Fitting a nanobody to a DUF6883 protein

Our target was a DUF6883 domain-containing protein from Phenylobacterium sp., possibly a single domain of it: MRLPKGELAIVDDRKVIDYLLSSTHPIGRHKAQVFKSALGLTAEGAFFFKDELRRAAIEGEAEITGQDAYGVRFRIDFQLTLNSKTAVIRSAWLSPATDQPPVFLTAFVV

Our starting binder was this nanobody: DVQLQASGGGSVQAGGSLRLSCVASQNISSFKQLGWYRQVPGSQRERVALIAKSFIVYAGSVEGRFTISRDNAKNSIYLQMNNLKPEDSAVYYCRAASSPDYWGQGTQVTVSS

The site centred on the target's helical residues Phe47, Phe48, Asp51 and Glu52, with Glu44 and Gly45 in a loop, Leu82 on a strand, and Asp13 further out. The nanobody met it with all three CDR loops and part of its framework. Numbering runs sequentially along each chain, without an antibody scheme. Every structure and every effect on binding here came from a computer model's assessment of the interface, and none was measured.

We began with R95L, which was predicted to be strongly favorable for binding. In CDR3, Arg95 had formed a salt bridge with the target's Asp51, whereas leucine rested against the target's Phe47. The binder's Lys32 and Gln33 also gained contact with the target loop. Covering an exposed aromatic ring was apparently worth more than the charge pair. This design became the reference, the best so far, on which the next changes were made.

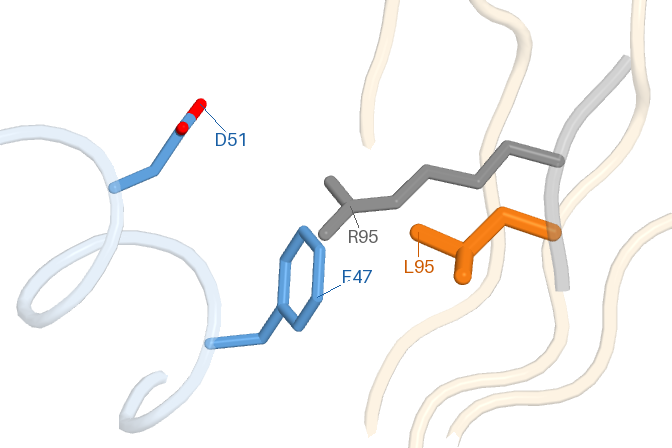
R95L near the target's Phe47 and Asp51, with the old side chain gray, the new one orange and target residues blue. In every panel, a dashed line is a polar contact in that particular model; a bond that most other predictions lack is treated as absent in the text.

The A52Y/A97L design fell far below the reference in predicted binding. Ala52 in CDR2 had grazed the target's Glu44, and Ala97 in CDR3 had lain against its Phe47. With both enlarged, the complex could not be modelled with confidence. Crowding was plausible, but we could not assign it to either change.

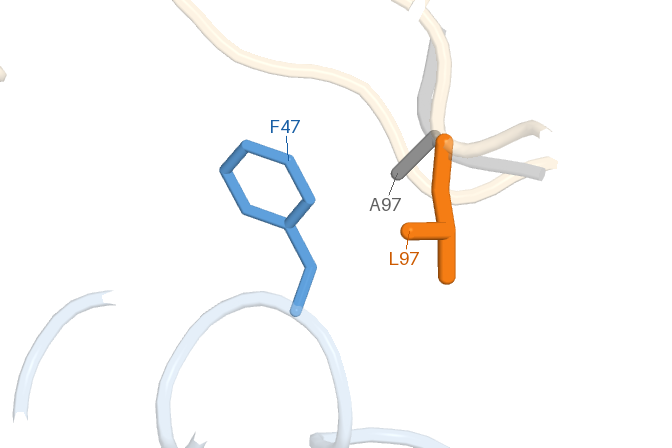
A97L by the target's Phe47, with the variant laid onto the earlier design's pose.

Predicted binding with Q33I improved. In CDR1, glutamine had touched the target's Glu44, Gly45 and Phe47 and hydrogen-bonded to the backbone of Ala46, Phe47 and Phe48. Isoleucine gave up those bonds but stayed against Gly45 and Phe47, suggesting that a snug nonpolar fit mattered more here. The design became the reference.

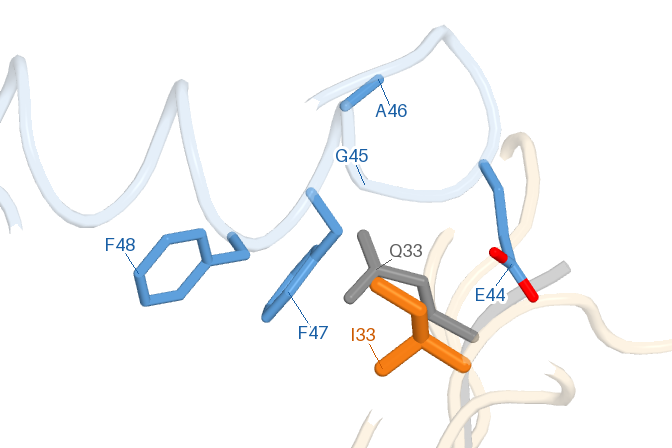
Q33I beside target residues Glu44 through Phe48.

Binding-wise, the L50N design was predicted to be severely impaired. Leu50 in CDR2 had leaned on the target's Phe47 and Phe48, and asparagine left no reliable docked arrangement. A polar amide was probably a poor partner for those rings.

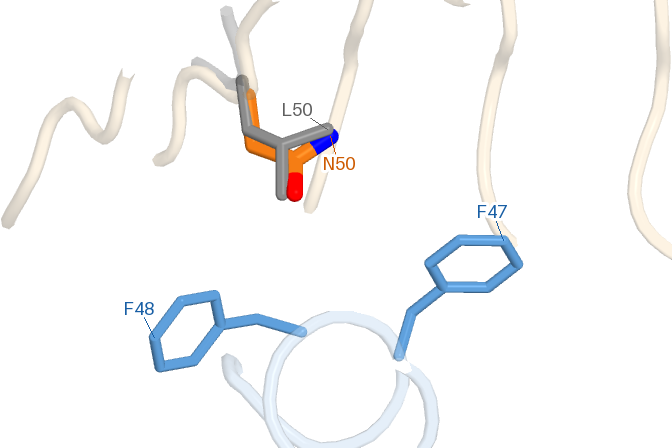
L50N with the target's Phe47 and Phe48.

As far as predicted binding went, K53R was about neutral. This CDR2 position hydrogen-bonded to the target's Glu44 through its backbone, which arginine did just as lysine had. We kept the reference.

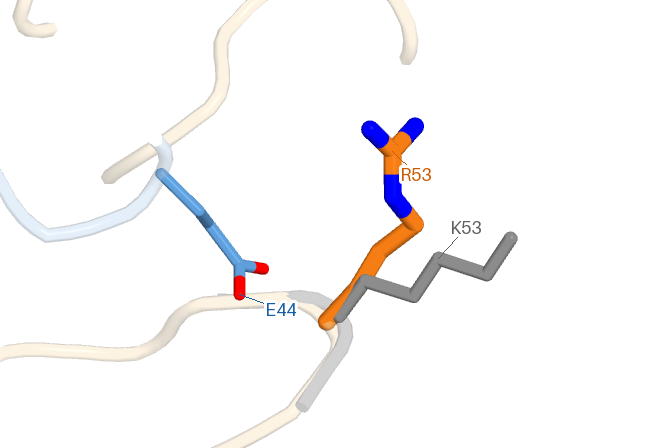
K53R next to the target's Glu44.

The pair S99I/D101E, both in CDR3, was computed to favor binding. Ser99 had only brushed the target's Asp13, while isoleucine settled against Asp13 and Ile17. Glu101 kept the aspartate's contact with the target's Phe47 and, being longer, reached Lys50 for a salt bridge. Either change or both could have supplied the gain, and both went into the new reference.

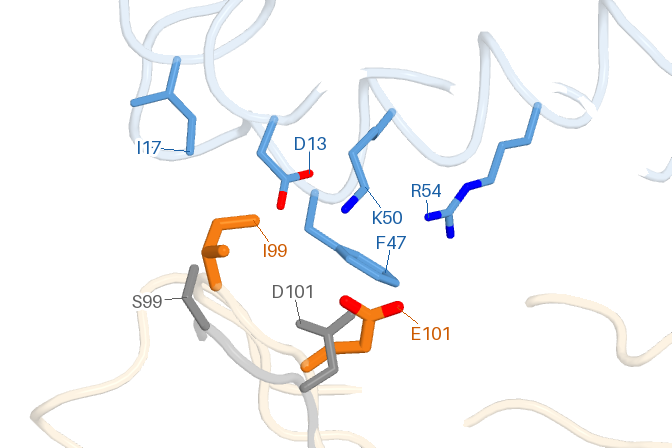
S99I/D101E among the target's Asp13, Ile17, Phe47, Lys50 and Arg54.

The F55I/E101D design underperformed the reference by a wide margin in the prediction, and had no trustworthy pose. It removed the CDR2 ring that lay on the target's Gly45 and Leu82, and shortened the side chain that reached Lys50. Earlier designs had docked with Asp101, so suspicion fell on position 55, though the pair could not settle that.

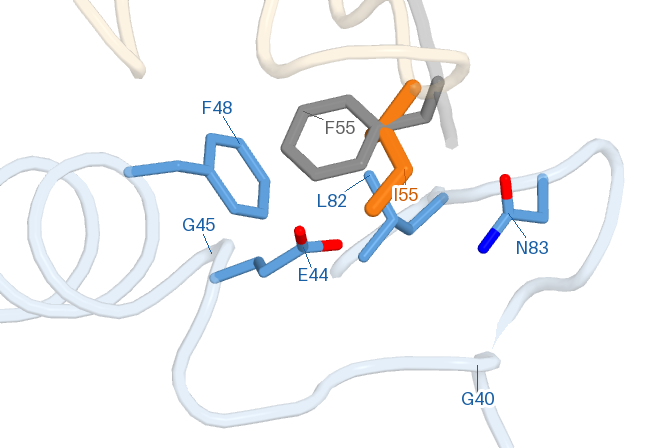
F55I with the target's Glu44, Gly45, Phe48 and Leu82.

Modelled binding with F55H/A97Q worsened sharply. Polar side chains replaced both the binder's Phe55, against the target's Gly45 and Leu82, and its Ala97, against Phe47. The docking was too uncertain to show what either did.

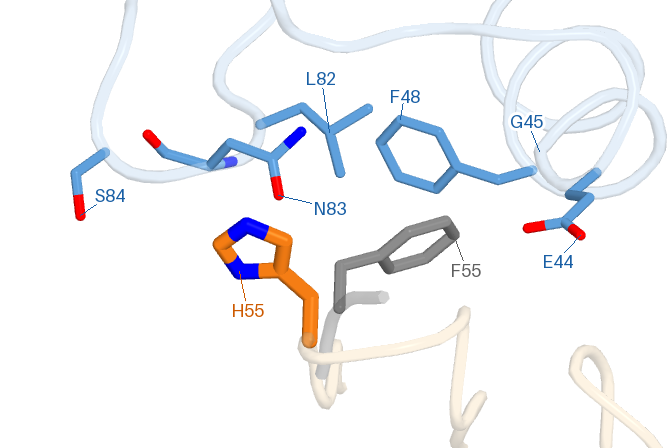
F55H near the target's Glu44, Gly45, Phe48 and Leu82.

With F55H alone, predicted binding was also greatly impaired. Histidine left the target's Gly45 and Leu82 for Thr81, touching it and hydrogen-bonding to its backbone. The binder shifted, and its Ala52 and Lys53 lost their hold on the target's Glu44. Histidine was thus enough for a large loss, leaving the effect of Gln97 unknown.

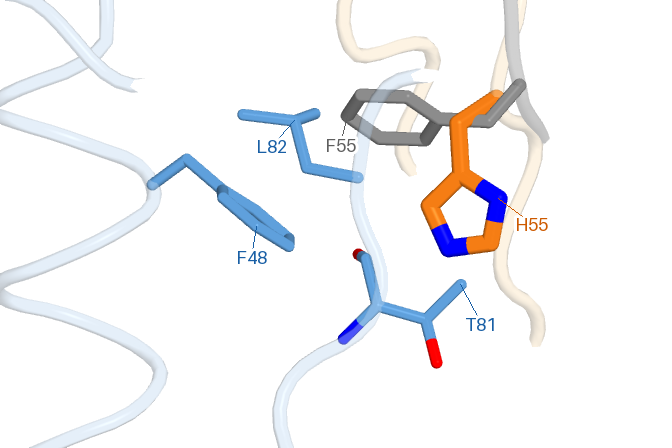
F55H with the target's Phe48, Thr81 and Leu82, the old binder laid onto the new pose.

For predicted binding, F55R was highly detrimental, and no dependable pose emerged. A flexible, charged side chain presumably could not replace a flat nonpolar ring over the target's Gly45 and Leu82.

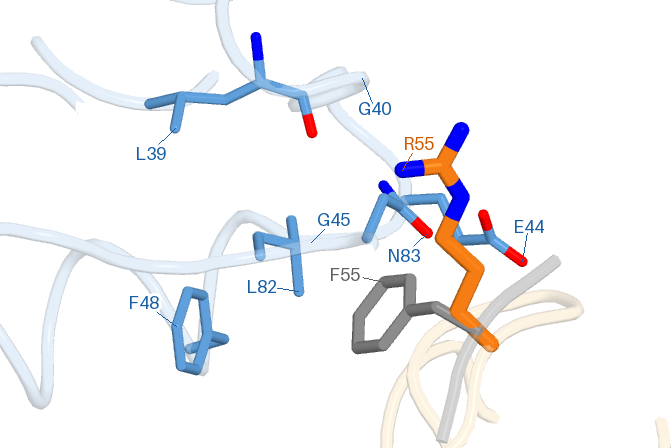
F55R near the target's Gly45, Phe48 and Leu82, with the variant laid onto the earlier design's pose.

The change F55Y came out unfavorable for modelled binding, though less drastically. Tyrosine held on to the target's Leu82 but lost Gly45, and the binder's Ile33 came away from the target's Phe47 and Phe48. Even an added hydroxyl seemed to disturb the seating.

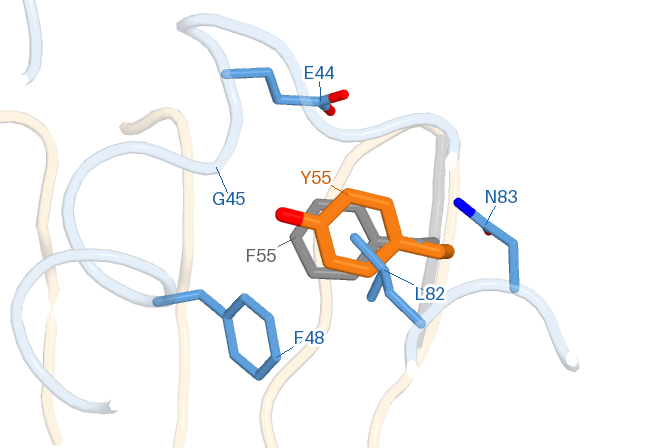
F55Y beside the target's Glu44, Gly45, Phe48 and Leu82.

The F55V design trailed the reference badly in computed binding. Valine touched the target's Leu82 but not Gly45, and the binder shifted much as it had with histidine, losing the bond from its Lys53 backbone to the target's Glu44. Being nonpolar was apparently insufficient without the ring's size and shape.

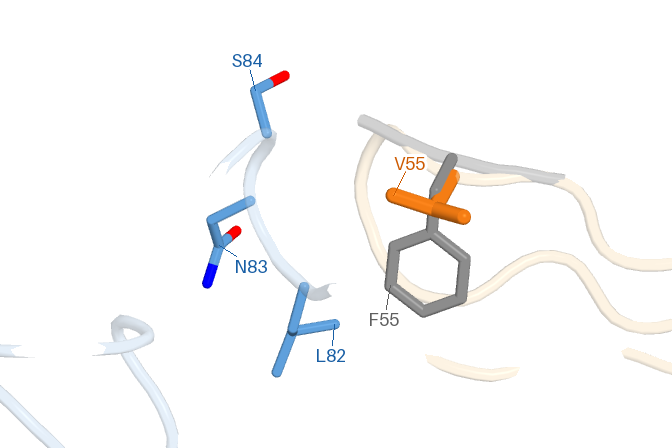
F55V with the target's Leu82, Asn83 and Ser84, the old binder laid onto the new pose.

Predicted binding with L50I/F55M dropped steeply, and the model found no convincing placement. Both changes stayed hydrophobic but reshaped CDR2 where it met the target's Phe48, Gly45 and Leu82. Given the sensitivity of position 55, this told us little about isoleucine at 50.

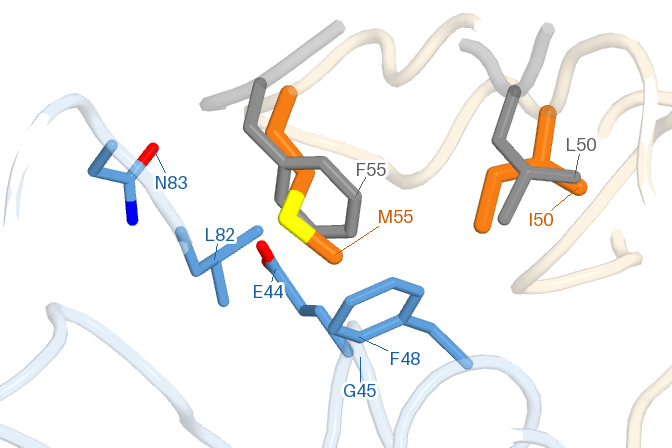
L50I/F55M around the target's Gly45, Phe48 and Leu82.

The L95R design, restoring the original arginine, was predicted to bind far more poorly. The salt bridge to the target's Asp51 returned, but both position 95 and the binder's Tyr37 lost contact with the target's Phe47. The preference for leucine held in this later background too.

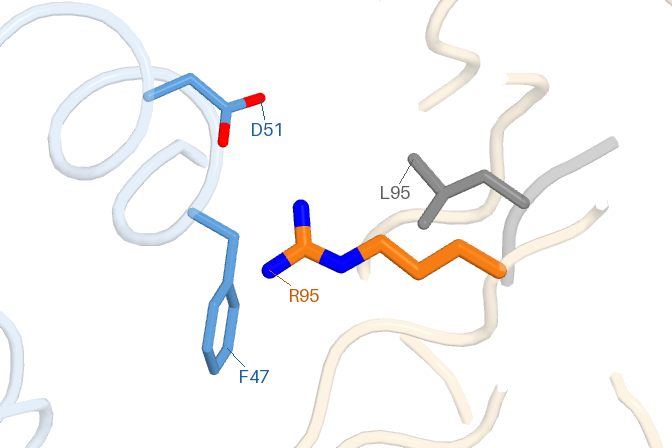
L95R by the target's Phe47 and Asp51.

In terms of expected binding, I33L was detrimental. Isoleucine had fitted against the target's Gly45, Phe47 and Phe48, whereas leucine kept only Phe47. Since the two are isomers, branching close to the backbone probably gave the better fit.

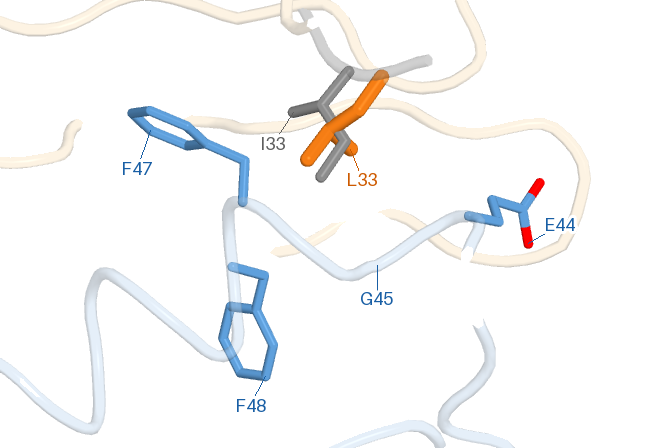
I33L with the target's Glu44, Gly45, Phe47 and Phe48.

The change A52N was judged strongly unfavorable for predicted binding. Alanine had sat against the target's Glu44, while asparagine only skimmed Glu44 and Gly45. The neighbouring Lys53 and Ser54 lost their hydrogen bonds to Glu44, as if the larger side chain had pushed the loops apart.

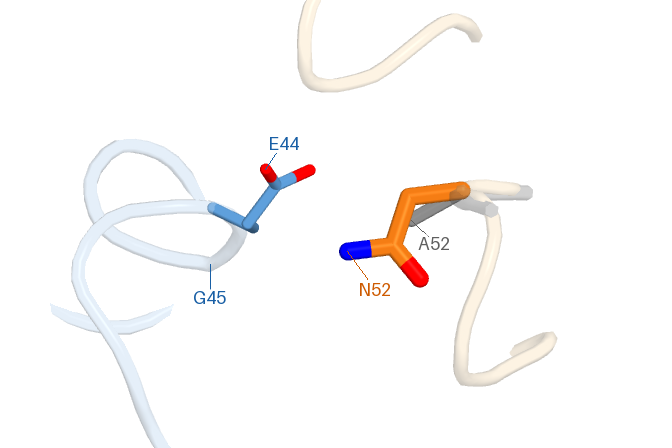
A52N next to the target's Glu44 and Gly45.

The K32D design roughly matched the reference in modelled binding. Lysine and aspartate in CDR1 both touched the target's Glu44, so charge seemed to matter little here, even beside an acid. The reference stayed.

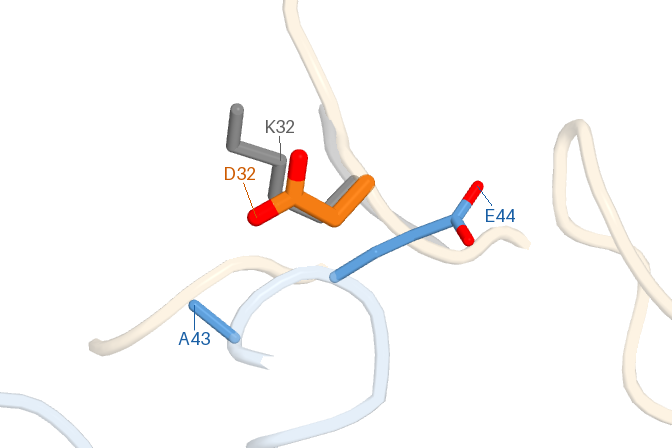
K32D beside the target's Ala43 and Glu44.

The best design overall therefore carried Q33I/R95L/S99I/D101E. It had a confidently modelled interface and was predicted to bind far better than the start: DVQLQASGGGSVQAGGSLRLSCVASQNISSFKILGWYRQVPGSQRERVALIAKSFIVYAGSVEGRFTISRDNAKNSIYLQMNNLKPEDSAVYYCLAASIPEYWGQGTQVTVSS

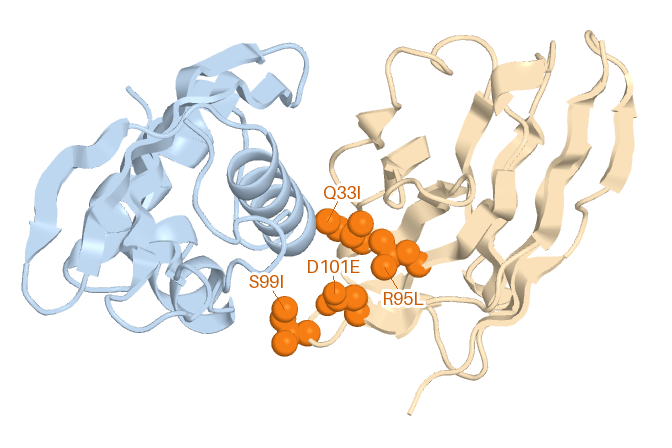
The whole final complex, target pale blue and binder pale orange, with side chains that differ from the start as orange spheres.

So what did this target want? Above all, the predictions favored well-fitted nonpolar cover for its Phe47 and Phe48. The binder's Ile33 met both rings, Leu95 and Ala97 met Phe47, and Leu50 and Val57 met Phe48. At binder position 55 they favored phenylalanine, spanning the target's Gly45 and Leu82, over every substitute tried. At 52 they favored a small alanine, which seemed to let Lys53 and Ser54 hydrogen-bond to the target's Glu44.

Around that core, the favored design used framework Tyr37 to hydrogen-bond to the target's Asp51, and framework Arg47 to pair with Asp51 and Glu52, although neither was varied. Ile99 against the target's Ile17 and Glu101 opposite its Lys50 were favored as a pair. Binder positions 32 and 53 each tolerated the one change tried. The predictions argued against arginine at 95, asparagine at 50 or 52, glutamine or leucine at 33, and giving up the phenylalanine at 55.